Side-chain substitutions in an antibody Fv directed at a bacterial XRE family transcriptional regulator

The target, an XRE family transcriptional regulator (residues cited without a prefix): MAVSYRKLWKLLIDKDMKKKDLRLSSRISTNALAKLGKNERVTTDVIDKICCALNCDVGDIMEIVDEEQNNTVQGGAVDEHRPS

The starting Fv (heavy chain H: and light chain L:, each numbered sequentially): VH: EVQLVESGGGLIQPGGSLRLSCAASGLTVSDSELHWVRQAPGKGLEWVSVLWEDGDTNYADSVKGRFTISRNNSKNTLYLQMNSLRAEDTAIYYCARFNDDPLDSWGQGTLVTVSS VL: DIQMTQSPSSVSASVGDRVTITCRASQGIDDDLAWYQQKPGKAPQLLIYAASKLQSGVPPRFSGSGSGTDFTLTITSLQPEDFASYYCQQNDDLPPLTFGGGTKVEIK

In silico complex, binder last:
Amino acid sequence: MAVSYRKLWKLLIDKDMKKKDLRLSSRISTNALAKLGKNERVTTDVIDKICCALNCDVGDIMEIVDEEQNNTVQGGAVDEHRPS
Amino acid sequence: EVQLVESGGGLIQPGGSLRLSCAASGLTVSDSELHWVRQAPGKGLEWVSVLWEDGDTNYADSVKGRFTISRNNSKNTLYLQMNSLRAEDTAIYYCARFNDDPLDSWGQGTLVTVSS
Amino acid sequence: DIQMTQSPSSVSASVGDRVTITCRASQGIDDDLAWYQQKPGKAPQLLIYAASKLQSGVPPRFSGSGSGTDFTLTITSLQPEDFASYYCQQNDDLPPLTFGGGTKVEIK
Repeated sequence: MAVSYRKLWKLLIDKDMKKKDLRLSSRISTNALAKLGKNERVTTDVIDKICCALNCDVGDIMEIVDEEQNNTVQGGAVDEHRPS
Repeated sequence: EVQLVESGGGLIQPGGSLRLSCAASGLTVSDSELHWVRQAPGKGLEWVSVLWEDGDTNYADSVKGRFTISRNNSKNTLYLQMNSLRAEDTAIYYCARFNDDPLDSWGQGTLVTVSS
Repeated sequence: DIQMTQSPSSVSASVGDRVTITCRASQGIDDDLAWYQQKPGKAPQLLIYAASKLQSGVPPRFSGSGSGTDFTLTITSLQPEDFASYYCQQNDDLPPLTFGGGTKVEIK
């Protein structure tokens, strides 16, 4: 089982925000943002800052998924947008 | 005005070691995301390593285990310790600052030549 | 890791010509693309960020366009000082920073 931040990126799209806008508004480090982009684990302090900046809860930005699904989404072959 | 000045390059035999320095002014090394990028003669740009603001590090697979990025905050200087050098490490080595608007500041580079 | 494919590898052009350089990412990177100019014997310098925004001091004859996977750098009236190599670089998925292979622009 692995962590996914897919919900976070979708939420940014819904709010018309870029990754840079998130970093500046939440005041997380550039390293923390890079880890989120790679579905790596971050501290709960990082999660707290993001949730405060976006006015949301943990479940709105992260979920636990199967490692096969998470790796496939990163690899692009089985993403939700189904490349043609 | 941000200035980055690399030094420490030279000619070295395979298996040898060098330490590169990047002296910074106009920025604080301890608060900056800093990268080493290299360019082999006549070739393109290749990322080597990052030192994040929080002190964490990452390395390209080709140098992992041989190179160590570090800093001295009191000297406001970034370092690259290069061990077990190989011919393919021959390149100009640049330090550069990432500041939300990619690598917006670069040093002039220092040449490392690894040859028998 | 995201691969960046840049073309052409070189171009010869005359002063006043329009030069177009393309860059393709192996997956979508939104507008997280930078262009660098490197003059002979000099360090790279940031030219364009966020795919289309000119860095301060960059002449308006340079422009960038694209989003997603396909990006273009255009020089609308080539000048002698534009003799340089040009590199694209993605900053959507890092580390590593990944660069295109470069394009050498030669002035006839």

All structures and effects on binding were computed from predicted models of the interface, and none was measured.

1. With valine in place of L:Pro95 in CDR-L3, the complex was predicted to form about as readily as before. Valine kept the backbone hydrogen bond to Lys38 and added packing against it, while a shift in pose brought L:Leu94 against Ala34. This extra contact brought no evident gain, and the starting design remained the template.

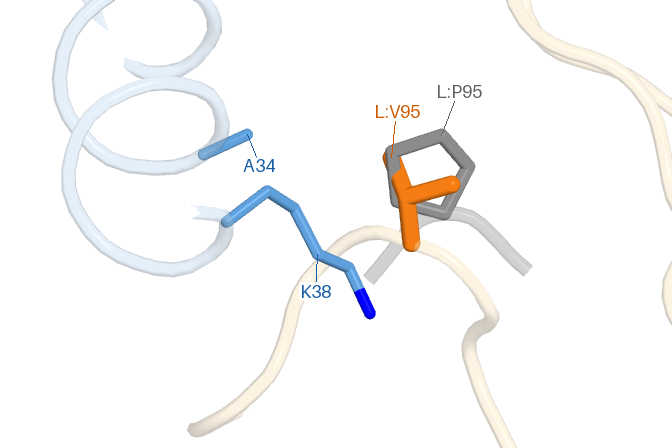
Valine in place of L:Pro95 near Ala34 and Lys38, with the old side chain gray, the new one orange and target residues blue. In every panel, a dashed line is a polar contact in that particular model; only those that persist from model to model count as bonds in the text.

2. The predicted affinity conferred by tryptophan in place of L:Asp92, also in CDR-L3, trailed that of the template. The aspartate had held Lys19 through a salt bridge and a backbone hydrogen bond. The variant could not be placed reliably, but a bulky, uncharged ring plausibly suited this lysine less than a small polar group.

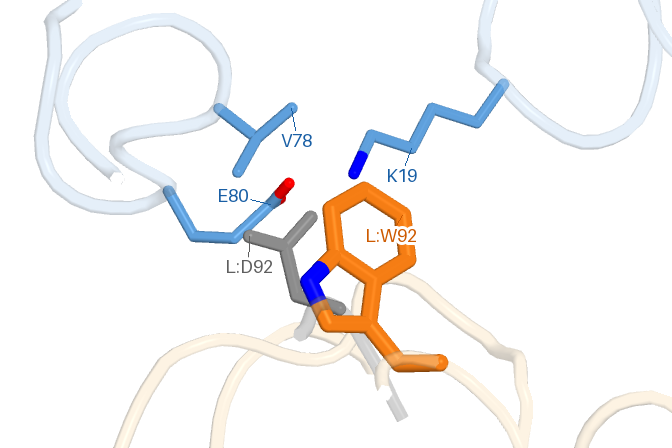
Tryptophan in place of L:Asp92, with Lys19, Val78 and Glu80.

3. Glycine in place of H:Glu33, asparagine in place of H:Glu53 and aspartate in place of L:Pro95 gave a binder predicted to be far looser. Both glutamates had hydrogen-bonded to Thr30, and the proline backbone to Lys38. No dependable pose emerged; weakened contact with Thr30 was a possible cause, though the three effects could not be separated.

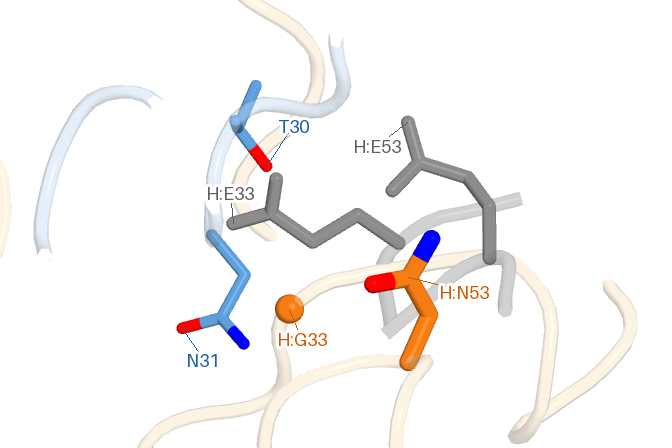
Glycine in place of H:Glu33 and asparagine in place of H:Glu53, with Thr30 and Asn31.

4. When aspartate was introduced in place of H:Glu33 in CDR-H1, predicted binding improved. The hydrogen bond to Thr30 persisted in a shifted pose. The shorter side chain may have let the chains settle together more favorably, although the contacts themselves did not explain the gain. This variant became the template.

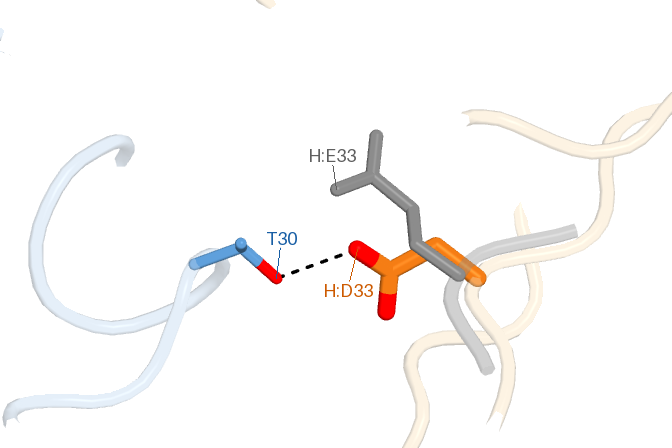
Aspartate in place of H:Glu33, beside Thr30.

5. Valine in place of H:Asp100 in CDR-H3 impaired predicted binding. The aspartate had formed a salt bridge with Arg23, whereas valine only grazed Lys20 and Arg23. Since this was the sole change, the basic helical surface there appeared to need an acidic partner.

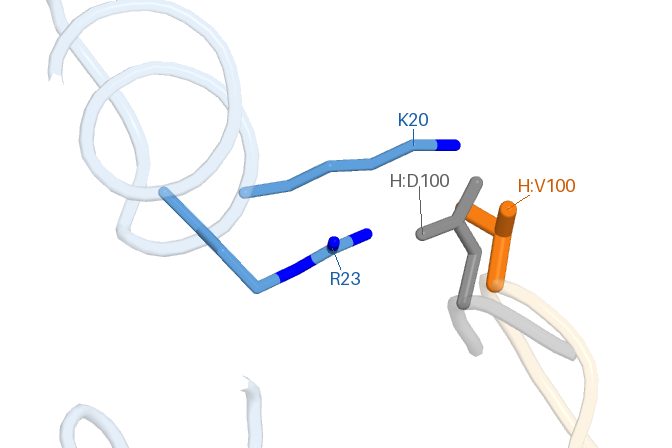
Valine in place of H:Asp100, with Lys20 and Arg23.

6. With tryptophan in place of H:Asp101, glutamate in place of L:Asp30 and asparagine in place of L:Asp92, the complex was predicted to form more readily. The pose shifted, and tryptophan packed against Lys20 where aspartate had formed a salt bridge. In CDR-L1, where L:Asp30 had lacked a stable contact, the longer glutamate lay against Lys18 and hydrogen-bonded to the Lys19 backbone. Asparagine kept the backbone bond to Lys19 and exchanged the salt bridge for a hydrogen bond and packing. Contact with the lysines' long aliphatic stems may have offset the lost charges. All three substitutions were carried forward, with none individually credited.

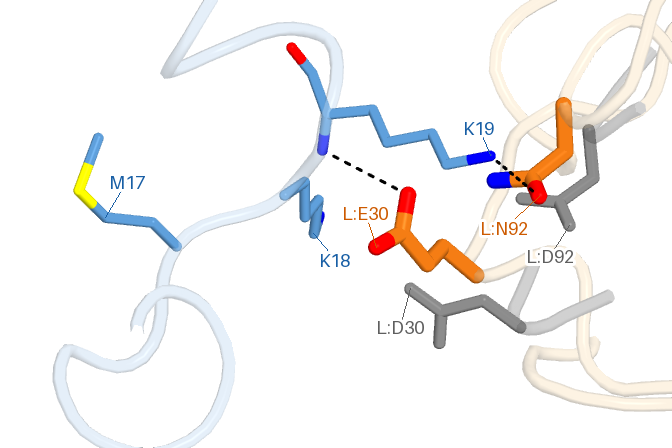
Glutamate in place of L:Asp30 and asparagine in place of L:Asp92, with Met17, Lys18 and Lys19.

7. The predicted affinity conferred by glutamate in place of H:Asp54, valine in place of L:Glu30 and arginine in place of L:Asn92 fell far below the template's. In an altered pose, H:Glu54 still bonded to Asn31 and also reached Ser29. Valine, however, left Lys18 and Lys19 for Arg82, and the new arginine, despite a salt bridge with Glu80, put positive charge close to Lys19. Repulsion and the lost CDR-L1 contacts probably outweighed the additions.

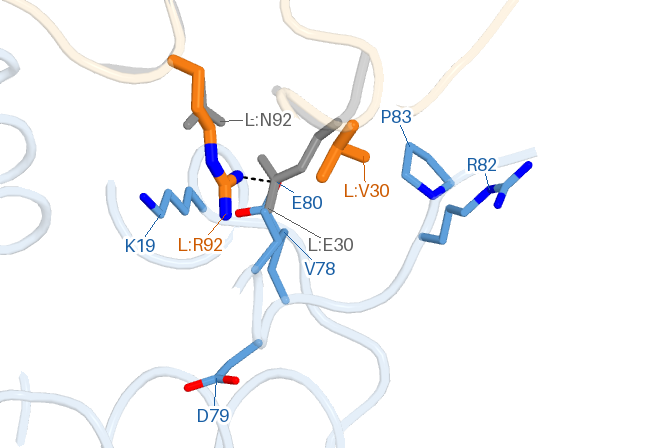
Valine in place of L:Glu30 and arginine in place of L:Asn92, with Lys19, Glu80 and Arg82, the old binder laid onto the new pose.

8. Glycine in place of H:Asp100 yielded a binder predicted to be far looser, with no trustworthy pose. As with valine, the carboxylate that paired with Arg23 was gone. The larger penalty may have reflected added flexibility in CDR-H3.

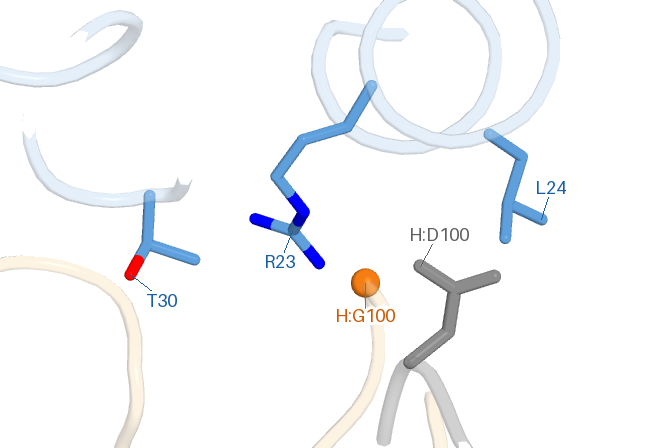
Glycine in place of H:Asp100, with Arg23, Leu24 and Thr30.

9. When glutamate in place of H:Asp100, glutamine in place of L:Glu30 and methionine in place of L:Leu94 were introduced, predicted binding improved. Glutamate preserved the Arg23 salt bridge, and glutamine reproduced the contacts with Lys18 and the Lys19 backbone, which evidently required no charge. Methionine, like leucine, scarcely met Ala34 and Lys38. Elsewhere, H:Phe98 came to rest against Thr30, H:Asp33 lost its bond to that residue, and L:Asn92 retained only its backbone bond to Lys19. These exchanges did not clearly account for the gain. The variant became the template.

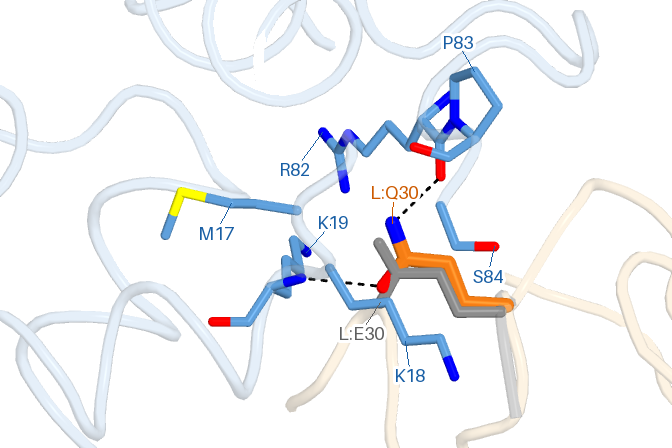
Glutamine in place of L:Glu30, with Met17, Lys18 and Lys19, the old binder laid onto the new pose.

10. Valine in place of H:Asp54, isoleucine in place of H:Asp56 and leucine in place of L:Gln27 severely impaired predicted binding. Both CDR-H2 aspartates had hydrogen-bonded to Asn31, and H:Asp56 had also paired with Lys35, while the glutamine only brushed Ala77. The pose was uncertain, but hydrocarbon side chains cannot supply such bonds, making the CDR-H2 changes the likelier cause.

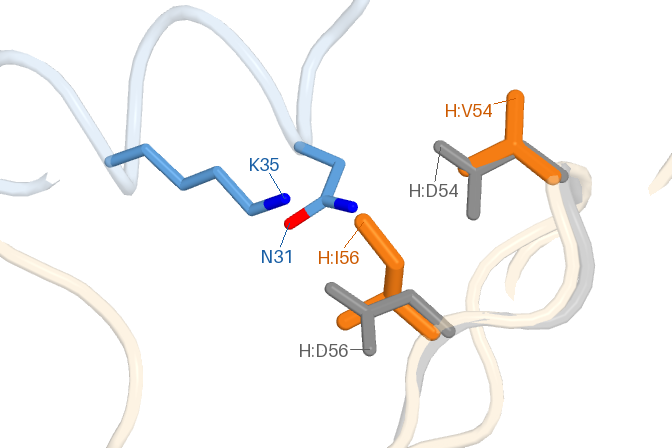
Valine in place of H:Asp54 and isoleucine in place of H:Asp56, with Asn31 and Lys35, the variant laid onto the template's pose.

11. With glutamate in place of H:Asp33 and tyrosines in place of L:Asp93 and L:Pro95, the complex was predicted to form far less readily. Glutamate regained a hydrogen bond to Thr30. L:Tyr93 gave up the Lys38 salt bridge to lie against Lys19, Lys20, Arg23, Thr30 and Leu33, bonding to Arg23, while L:Tyr95 left Lys38 for Thr30 and Ala34. In the shifted pose, H:Trp52 bonded to Thr30 but lost its Asn31 bond and its packing on Thr30 and Ala34. The broad new contacts apparently failed to replace those they displaced.

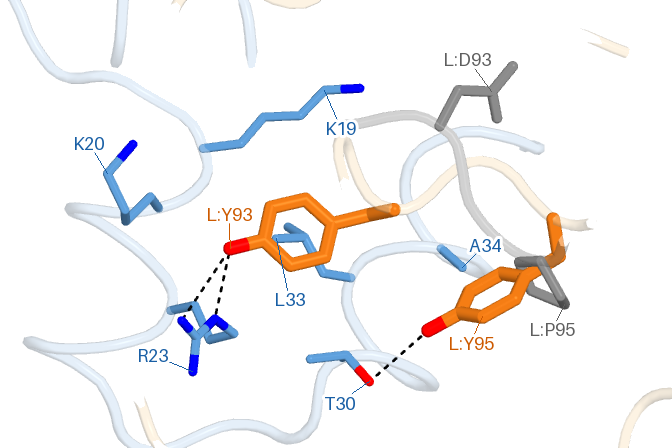
Tyrosines in place of L:Asp93 and L:Pro95, with Lys19, Lys20, Arg23, Thr30, Leu33 and Ala34, the old binder laid onto the new pose.

12. The predicted affinity conferred by aspartate in place of H:Glu100, aspartate in place of L:Gln30 and phenylalanine in place of L:Asn92 trailed that of the template. The Arg23 salt bridge survived, and phenylalanine kept the backbone bond to Lys19 while packing against it and Gly76. L:Asp30, however, turned from Lys18 and Lys19 to pair with Arg82, and L:Asp32 lost its salt bridge with Lys20. A weaker CDR-L1 hold on these lysines may have been responsible.

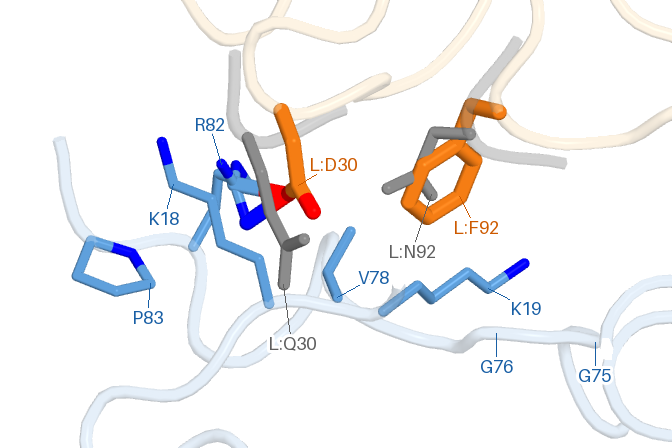
Aspartate in place of L:Gln30 and phenylalanine in place of L:Asn92, with Lys18, Lys19, Gly76 and Arg82.

13. Glutamine in place of H:Asp54, tryptophan in place of L:Asp31 and alanine in place of L:Pro95 produced a binder predicted to be far looser, without a reliable pose. The original residues had engaged Asn31, Lys18 and Lys20, and Lys38, respectively. Removing the salt bridges from L:Asp31 to both lysines was a plausible, though unisolated, cause.

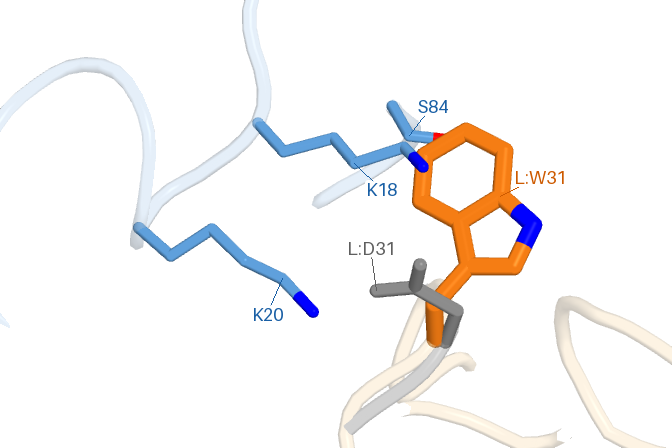
Tryptophan in place of L:Asp31, with Lys18 and Lys20, the variant laid onto the template's pose.

14. When arginine in place of L:Gly28, alanine in place of L:Asn92 and isoleucine in place of L:Asp93 were introduced, predicted binding declined sharply. Arginine added only glancing contact with Ala77 and Val78, and alanine kept the backbone bond to Lys19. Isoleucine packed against Lys38 and Gln74 instead of forming the Lys38 salt bridge. As the pose moved, H:Asp33 recovered its Thr30 bond, but H:Phe98 left Thr30 and L:Gln30 released Lys18 and Lys19. These losses, with the missing salt bridge, probably dominated.

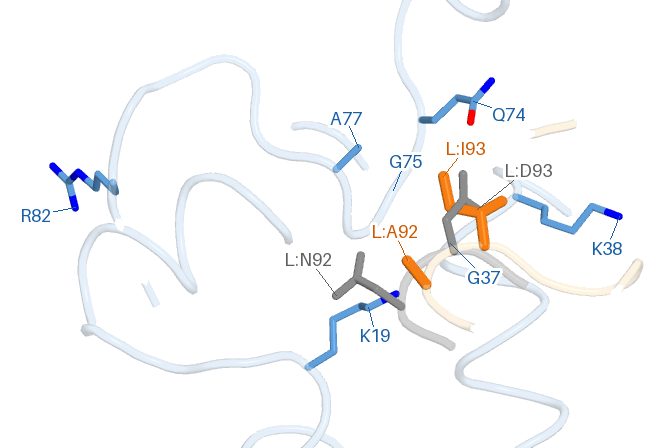
Alanine in place of L:Asn92 and isoleucine in place of L:Asp93, with Lys19, Lys38 and Gln74.

15. Phenylalanine in place of H:Trp52, leucine in place of H:Asp56 and proline in place of H:Glu100 greatly impaired predicted binding. The tryptophan had covered Thr30, Asn31 and Ala34 and hydrogen-bonded to Asn31, while the acids had engaged Asn31, Lys35 and Arg23. No credible pose was obtained, but none of the new side chains could form those polar bonds, so several losses may have combined.

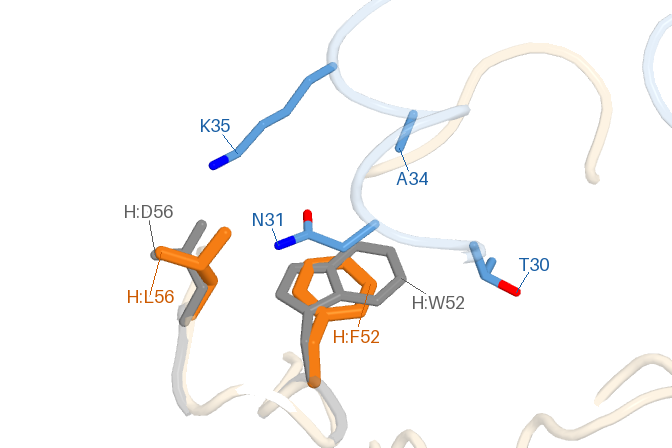
Phenylalanine in place of H:Trp52 and leucine in place of H:Asp56, with Thr30, Asn31, Ala34 and Lys35, the variant laid onto the template's pose.

The best design was that of round 9, carrying H:Asp33, H:Glu100, H:Trp101, L:Gln30, L:Asn92 and L:Met94. It was predicted to bind far better than the starting Fv, with moderate confidence in the modelled interface.

Its sequence was: VH: EVQLVESGGGLIQPGGSLRLSCAASGLTVSDSDLHWVRQAPGKGLEWVSVLWEDGDTNYADSVKGRFTISRNNSKNTLYLQMNSLRAEDTAIYYCARFNEWPLDSWGQGTLVTVSS VL: DIQMTQSPSSVSASVGDRVTITCRASQGIQDDLAWYQQKPGKAPQLLIYAASKLQSGVPPRFSGSGSGTDFTLTITSLQPEDFASYYCQQNNDMPPLTFGGGTKVEIK

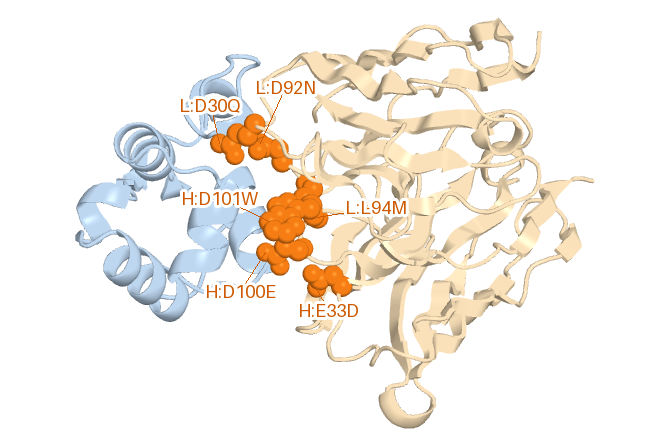
The final complex, with the target pale blue, the binder pale orange and side chains differing from the start as orange spheres.

Overall, the predictions favored acidic side chains facing this basic, largely helical surface. The clearest case was H:100 opposite Arg23, where glutamate or aspartate kept the salt bridge. Less directly, they supported L:Asp31 and L:Asp32 at Lys18 and Lys20, L:Asp93 at Lys38, and H:Asp54 and H:Asp56 at Asn31 and Lys35. Aromatic rings were accommodated at H:Trp52 and H:Phe98 around Thr30, and at H:Trp101 against Lys20. The better designs had a long polar residue at L:30 reaching Lys18 and the Lys19 backbone, asparagine at L:92 and aspartate at H:33, with L:Pro95 contributing a backbone bond to Lys38.

The predictions disfavored valine or glycine at H:100 and tryptophan at L:92. On the weaker evidence of combined substitutions, they also argued against positive charge beside Lys19, hydrophobic replacements for the acids facing Asn31, Lys18 or Lys38, and trading contacts with the lysines for contacts with the target's C-terminal tail.